The binder covers a patch where helices, a run of beta strand and the neighbouring loops meet on an archaeal Lrp/AsnC family transcriptional regulator.

The target sequence: MAFEDLTEFETRLFEWIRQSDFEEVPWKAARAAKAFKVSVEEVNEALAALTSKIPHNIYVHYEDGAIRISAER

The starting nanobody (VHH): QVQLVESGGGLVQAGGSLRLSCAASGFTSSFDAMAWFRRAPGKEREFVAAIIVSIDITFYTDSVKGRFTISRDHAKNTVSLQMNSLRPEDTAVYYCATEDDEIDKRYWGQGTRVTVSA

A model of the two together, with the target as the first chain:
């Protein structure tokens, strides 16, 4: 799987995550949903697609009761 | 209102198995991470397992790895904890928990008691 397999929204979400500090600030899908004016379900589907399509470029873990995410090219 | 309801606790002999369930309802926003914590008598609540349901990634505390499995039931909006090879030190009240996607608030269930007899 490669970056060219990302949809337009998935690409935008990846870049938004990469430019944000969601390792330090807990991931909240609703924040992305508000920023992109989409549903939380659409955000969660896109995040799932990112972890499937580019698994070596997005890192997800659970710490202190919250999701933490980072992204690298 | 957000409600988390645990079920499936009980008394079991060491080496036995139990399956806990956590049903979530009353959410006006999406909740993606669900976790199990436990509180043994005289101890602080400790993390057991978590799942990020949208991407099916799981996490476990070391003492339960290989024995406990967290999973979700897509059809019922529930998260389960399968507990195998139970030990007396697993005796605790088990709580499910989640955090609100919009505000910095964690929700807890009332807990379900698990007693593992030697």
């Amino acid at each position: 799987m490669a970056f060219e397999d990302l949809t337009e929204f998935e690409t935008r979400l990846f870049e938004w995550i990469r430019q944000s500090d969601f390792e330090e600030v807990p991931w909240k899908a609703a924040r992305a949903a508000k920023a992109f004016k989409v549903s939380v379900e659409e955000v969660n589907e896109a995040l799932a697609a990112l972890t499937s399509k580019i698994p070596h470029n997005i890192y997800v873990h659970y710490e202190d009761g919250a999701i933490r995410i980072s992204a690298e090219r | 209102q957000v409600q988390l309801v645990e079920s499936g606790g009980g008394l079991v002999q060491a080496g036995g198995s139990l399956r806990l369930s956590c049903a979530a309802s009353g959410f006006t926003s999406s909740f993606d991470a669900m976790a199990w914590f436990r509180r043994a008598p005289g101890k602080e609540r400790e993390f057991v397992a978590a799942i990020i349901v949208s991407i099916d990634i799981t996490f476990y505390t070391d003492s339960v790895k290989g024995r406990f499995t967290i999973s979700r039931d897509h059809a019922k909006n529930t998260v389960s904890l399968q507990m195998n090879s139970l030990r007396p030190e697993d005796t605790a009240v088990y709580y499910c928990a989640t955090e609100d996607d919009e505000i910095d608030k964690r929700y807890w269930g009332q807990g379900t008691r698990v007693t593992v007899s030697a």

Residues are numbered sequentially along each chain, without an antibody scheme. All structures and outcomes here come from comparing computed models, and none is measured. Each candidate is judged against the parent, meaning the best design up to that point.

The first candidate changes Phe31 to Leu in CDR1, where the phenylalanine makes no lasting contact with the target. It ranks higher and becomes the parent. Leu31 has no lasting contact either, but binder Asp32 gains a hydrogen bond to the backbone of target Ala29, binder Asp104 gains a salt bridge to target Lys28, and binder Glu102 leaves target Ala30. The benefit is probably indirect, through how the loops settle.

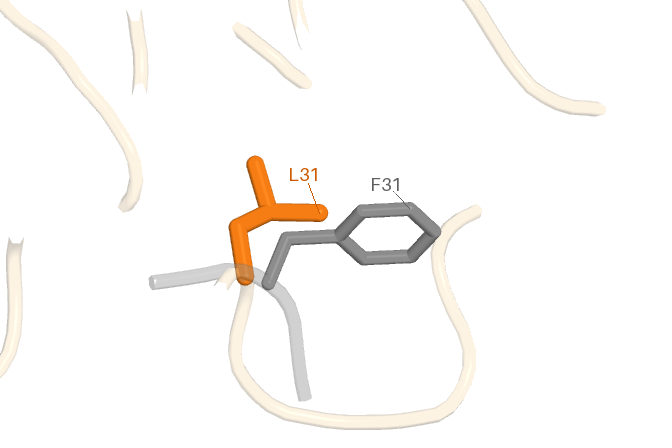
Phe31 to Leu, with the old side chain gray and the new one orange; target residues, blue in the close-ups, are too distant to appear here. Dashes in these pictures mark polar contacts in a single prediction; only those that persist from model to model count as bonds in the text.

Three substitutions come together next: Ser29 to Ala, Ile52 to Leu and Glu99 to Arg. Binder Ser29 has no regular partner, Ile52 in CDR2 rests against target Ile67, and Glu99 in CDR3 forms a salt bridge with target Lys28. The combination ranks lower, and its placement on the target is uncertain. Putting a positive arginine near that lysine is a plausible cause, though the substitutions cannot be separated.

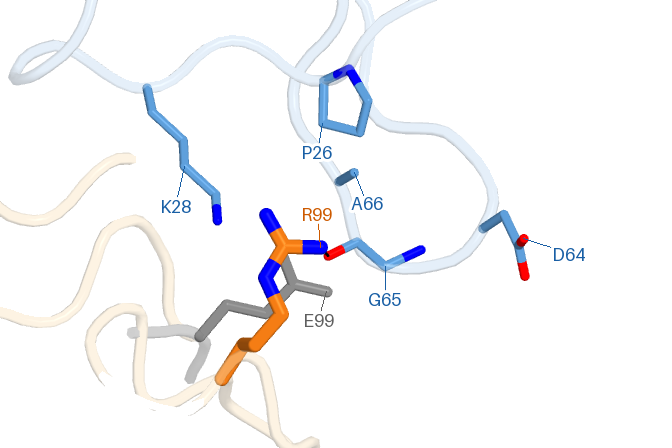
Glu99 to Arg, with target Lys28, Asp64 and Gly65.

Ile55 to Phe enlarges a CDR2 side chain lying against Leu47 and Ala48 on a target helix. This candidate ranks far lower, with no reliable binding mode. The rigid ring may be hard to accommodate as this particular parent sits on the target.

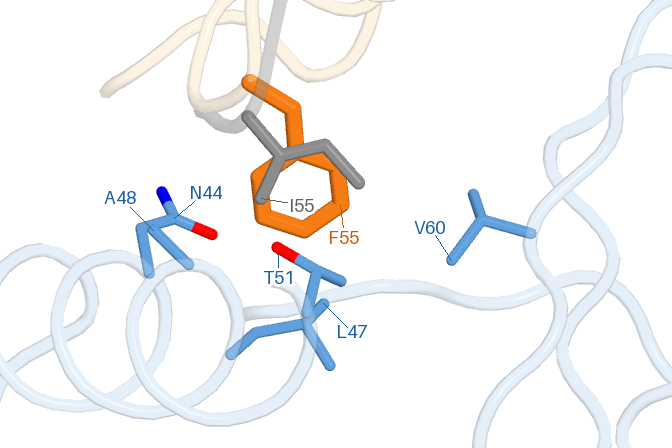
Ile55 to Phe, beside target Asn44, Leu47, Ala48 and Thr51.

Binder Phe59 lies along the target strand at Val60, His61 and Tyr62. Changing Phe59 to Leu gives a lower rank and a poorly defined complex. Leucine is still hydrophobic, but it presumably cannot cover the strand as a broad, flat ring does.

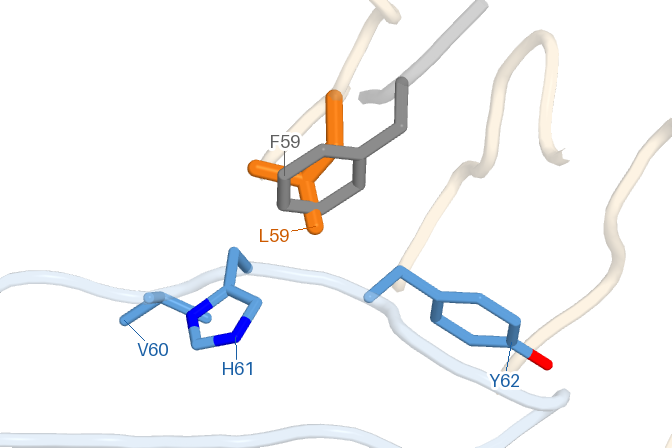
Phe59 to Leu, with target Val60, His61 and Tyr62.

Another candidate combines Ser54 to Thr, Asp100 to Asn and Arg106 to Lys. In the parent, Ser54 touches target Asn44, Asp100 only grazes target Lys28, and Arg106 hydrogen bonds to the backbone of target Asp64 while resting on Gly65. It ranks lower, and no new contacts can be trusted. Each change is conservative, but lysine lacks arginine's flat array of hydrogen bond donors, which might contribute.

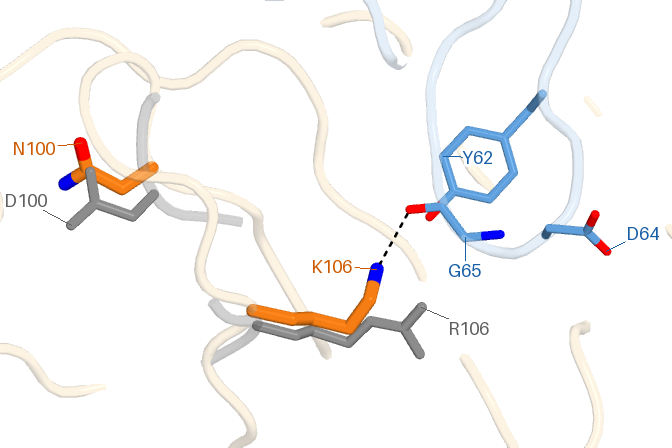
Arg106 to Lys and Asp100 to Asn, with target Tyr62, Asp64 and Gly65.

Arg106 to Gln, on its own, alters the same contact with the target's Asp64 and Gly65 loop. The result ranks far lower and has no settled position on the target. Glutamine is shorter and neutral, so arginine's reach, charge or bonding geometry seems to matter here.

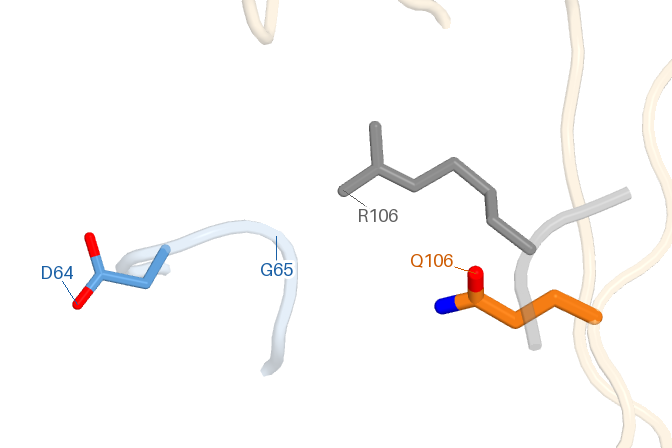
Arg106 to Gln, next to target Asp64 and Gly65.

The next set is Ile52 to Thr, Glu99 to Tyr and Asp101 to Glu. The old residues supply, respectively, packing against target Ile67, the salt bridge to target Lys28, and a faint touch on target Lys28 and Ala30. Together they rank lower, without a dependable model of the complex. A smaller, more polar residue at 52 could give up useful packing, but either CDR3 change could also be responsible.

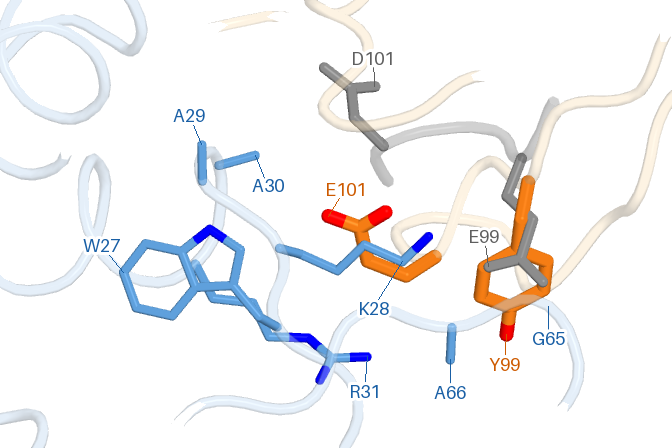
Asp101 to Glu and Glu99 to Tyr, overlaid on the parent's pose near target Lys28, Ala30 and Gly65.

Asp32 to Asn now accompanies Ile52 to Leu and Glu99 to Arg, so the hydrogen bond to target Ala29 is involved along with the contacts to target Ile67 and Lys28. This one ranks far lower, and the prediction cannot place it securely. Since the earlier candidate sharing two of these substitutions falls less, aspartate may be preferred at 32, although the two also differ at binder position 29.

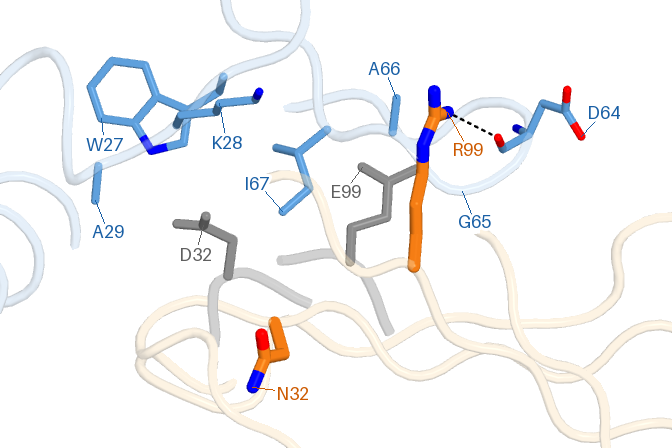
Glu99 to Arg and Asp32 to Asn, with target Lys28, Ala29 and Ile67.

Ala33 to Leu adds bulk in CDR1, where the alanine's methyl group meets target Tyr62 and Ile67. The candidate ranks lower, with its docking left in doubt. Crowding is a reasonable guess, since alanine already reaches both side chains.

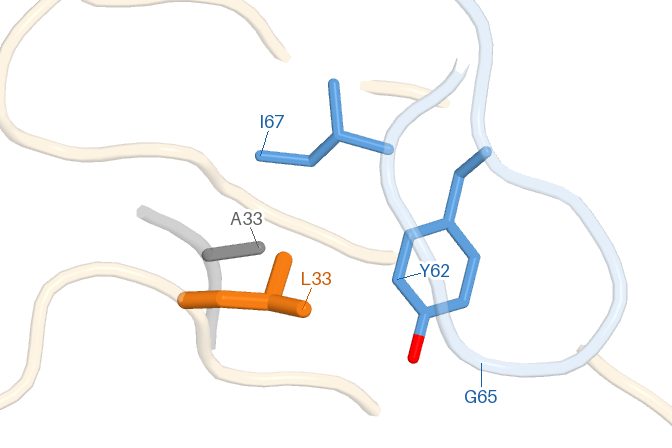
Ala33 to Leu, facing target Tyr62, Gly65 and Ile67.

Ile52 to Tyr, Ile57 to Tyr and Glu99 to Leu are made together. Binder Ile52 contacts target Ile67, Ile57 just brushes target Thr51, and Glu99 pairs with target Lys28. This candidate ranks higher, and all three substitutions pass into the new parent.

The binder shifts on the target. Tyr52 hydrogen bonds to target Trp27 and Asn44 and packs against both, as well as Leu47 and Ile67. Tyr57 lies on target Thr51 and Val60, and Leu99 on target Tyr62 and Ile67. Elsewhere, binder Phe59 picks up target Ile67, binder Ala50 leaves target Tyr62, and binder Asp104 loses its salt bridge to target Lys28. Broader packing and the new hydrogen bonds apparently outweigh the lost charge pairs, but no single substitution can be credited.

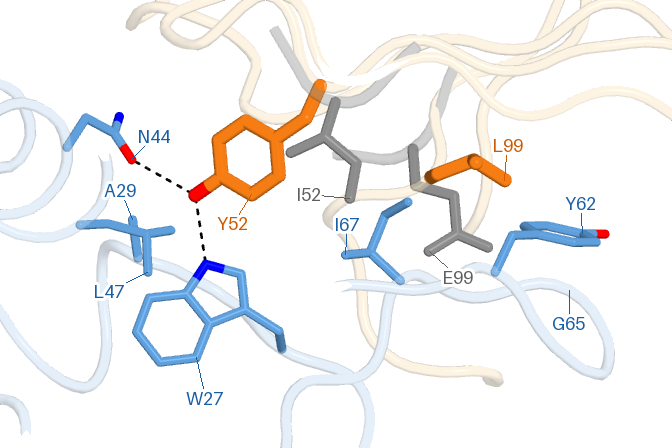
Ile52 to Tyr and Glu99 to Leu, among target Trp27, Asn44, Leu47, Tyr62 and Ile67.

In this parent, Ser54 both touches and hydrogen bonds to target Asn44. With Ser54 to Arg, the design ranks lower. The arginine still packs against Asn44 and reaches target Glu41 for a salt bridge, but the hydrogen bond is gone. A surface salt bridge competes with water and may not repay the cost of ordering a long side chain.

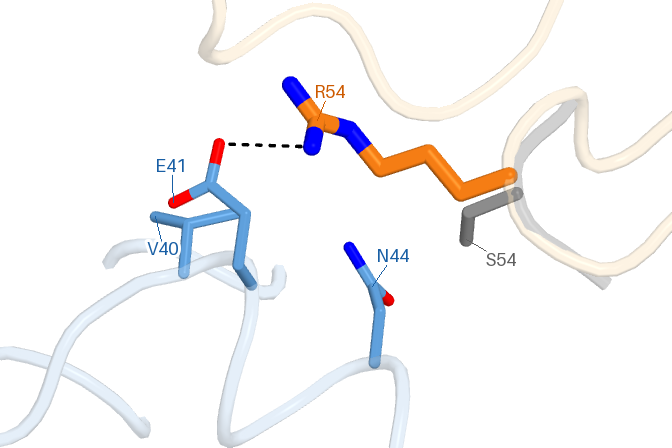
Ser54 to Arg, with target Val40, Glu41 and Asn44.

Asp100 to Tyr replaces a CDR3 residue in marginal contact with target Lys28. It ranks lower, even though the ring now packs against that lysine. The contacts do not explain the drop; losing a negative charge near the lysine is one possibility.

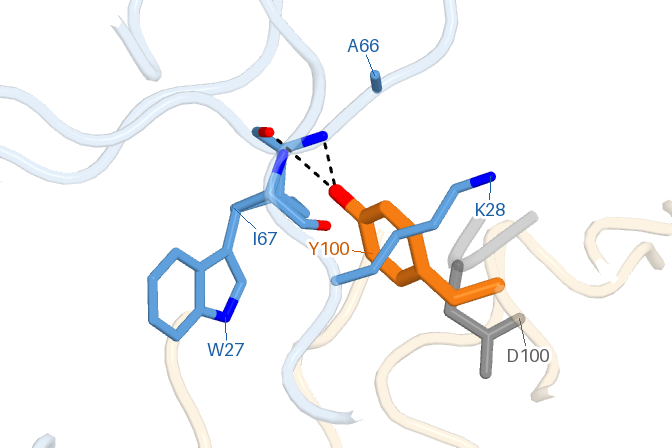
Asp100 to Tyr, near target Trp27, Lys28 and Ile67.

Ile55 to Phe comes up again in the current parent, where the isoleucine still sits on target Leu47 and Ala48. This time it ranks far higher and is kept. Phe55 covers the same helix residues, while binder Phe37 in the framework gains contact with target Tyr62 and binder Tyr57 gains a hydrogen bond to the backbone of target Val60. Binder Ala33, Tyr52 and Phe59 give up their packing on target Ile67.

The two parents that receive this substitution differ only at 52, 57 and 99, so those positions account for the reversal. Most likely the shifted pose lets the ring fit against the helix.

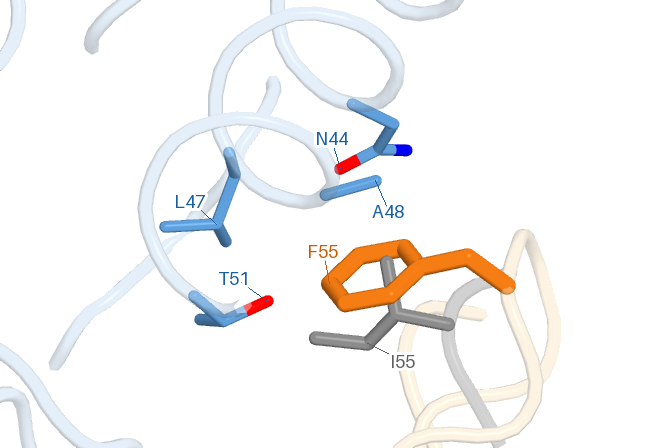
Ile55 to Phe, with target Asn44, Leu47, Ala48 and Thr51.

The following candidate carries Asp32 to Phe, Phe59 to Tyr and Asp101 to Trp. Binder Asp32 bonds to the backbone of target Ala29, Phe59 covers target Val60 through Tyr62, and Asp101 skims target Lys28. It ranks far lower, and no convincing complex emerges. Phenylalanine cannot make the aspartate's side-chain hydrogen bond, though added bulk at any of the three sites could also hurt.

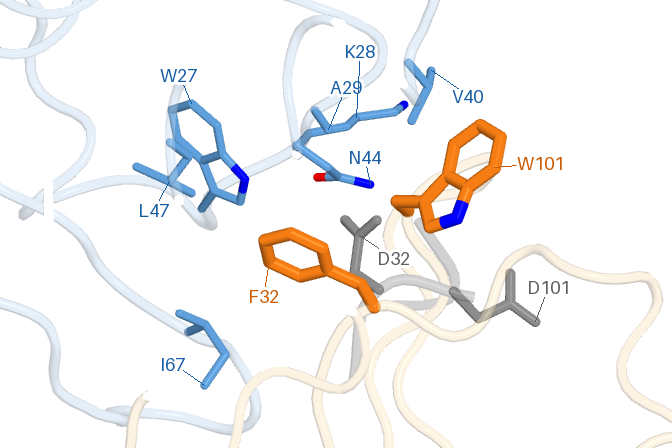
Asp32 to Phe and Asp101 to Trp, with target Trp27, Lys28, Ala29 and Asn44.

Asp32 to Leu, Phe55 to Lys and Arg106 to Asn affect the bond to target Ala29, the packing on target Leu47 and Ala48, and the arginine's hydrogen bond, now to the backbone of target Gly65. The design ranks far below the parent, with its orientation unresolved. A charge on a hydrophobic patch and the disturbance of both backbone bonds are all plausible causes.

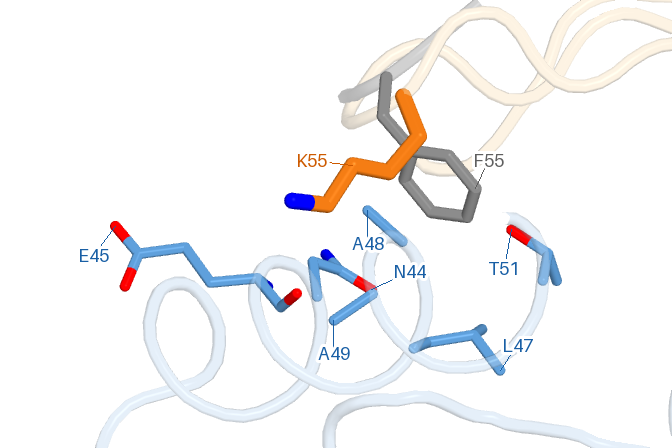
Phe55 to Lys, superimposed on the parent's pose beside target Leu47, Ala48 and Thr51.

Tyr57 to Lys replaces a residue that lies across target Thr51, Tyr59 and Val60 and hydrogen bonds to the Val60 backbone. This single substitution ranks far lower and leaves no trustworthy contacts to inspect. A flexible, charged chain probably cannot supply both the flat surface and the well-placed hydrogen bond of tyrosine.

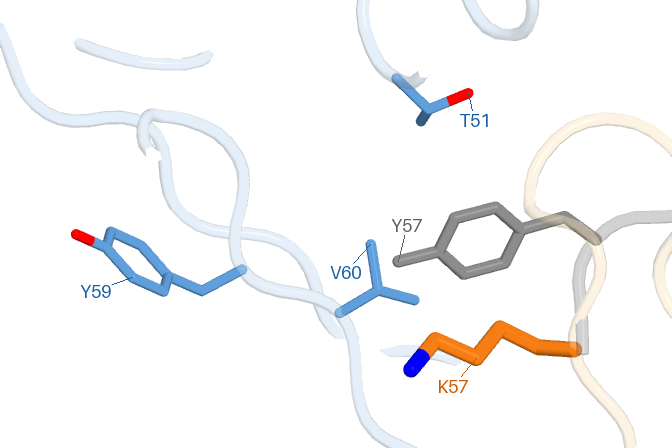
Tyr57 to Lys, with target Thr51, Tyr59 and Val60.

Ala33 to Tyr is combined with Tyr52 to Leu and Phe55 to Ile. Binder Ala33 now hardly reaches target Ile67, Tyr52 engages target Trp27, Asn44 and Leu47, and Phe55 covers target Leu47 and Ala48. The candidate ranks far lower, without a clear binding mode. It undoes the favorable change at 55 and removes the hydroxyl at 52, both likely costs, and a large residue at 33 may add crowding.

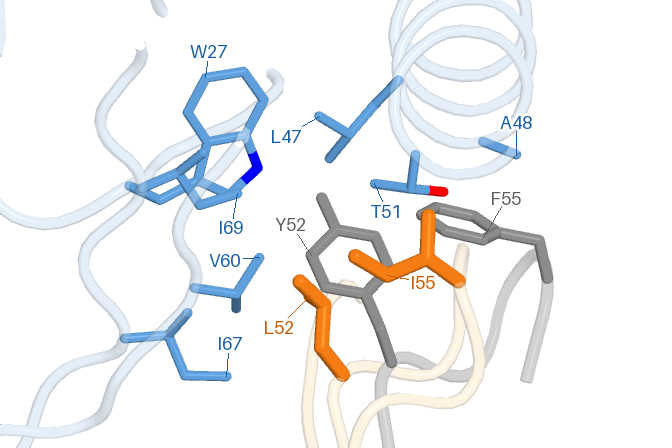
Tyr52 to Leu and Phe55 to Ile, with target Trp27, Leu47, Ala48 and Ile67.

The best design overall carries Phe31 to Leu, Ile52 to Tyr, Ile55 to Phe, Ile57 to Tyr and Glu99 to Leu. It ranks far higher than the starting nanobody, and its interface is predicted with confidence.

Its sequence: QVQLVESGGGLVQAGGSLRLSCAASGFTSSLDAMAWFRRAPGKEREFVAAIYVSFDYTFYTDSVKGRFTISRDHAKNTVSLQMNSLRPEDTAVYYCATLDDEIDKRYWGQGTRVTVSA

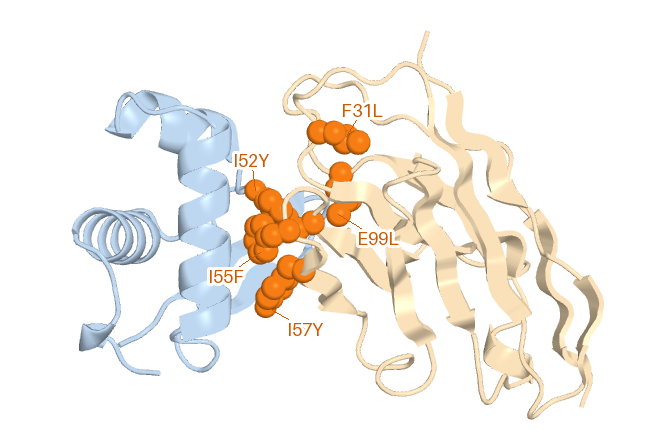
The whole final complex, with the target pale blue, the binder pale orange and the side chains that differ from the start as orange spheres.

Against this target, the predictions favor an aromatic CDR2 spanning helix and strand. That means tyrosine at 52 to bond with target Trp27 and Asn44, phenylalanine at 55 over target Leu47 and Ala48, tyrosine at 57 reaching the target Val60 backbone, and phenylalanine at 59 along the strand. The ring at 55 is favored only in the design that already has Tyr52, Tyr57 and Leu99. Hydrophobic binder residues Phe37, Phe47 and Leu99 gather around target Tyr62, while binder Asp32 and Arg106 hydrogen bond to the target backbone at Ala29 and Gly65.

The models also prefer leucine over phenylalanine at binder position 31, and small side chains at 33 and 54. They disfavor lysine in place of the CDR2 rings, most clearly at 57, as well as leucine at 59, tyrosine at 100 and a shorter residue at 106. Every candidate that replaces Asp32 ranks far lower, though always alongside other substitutions. Salt bridges to target Lys28 appear dispensable when packing and hydrogen bonds take their place.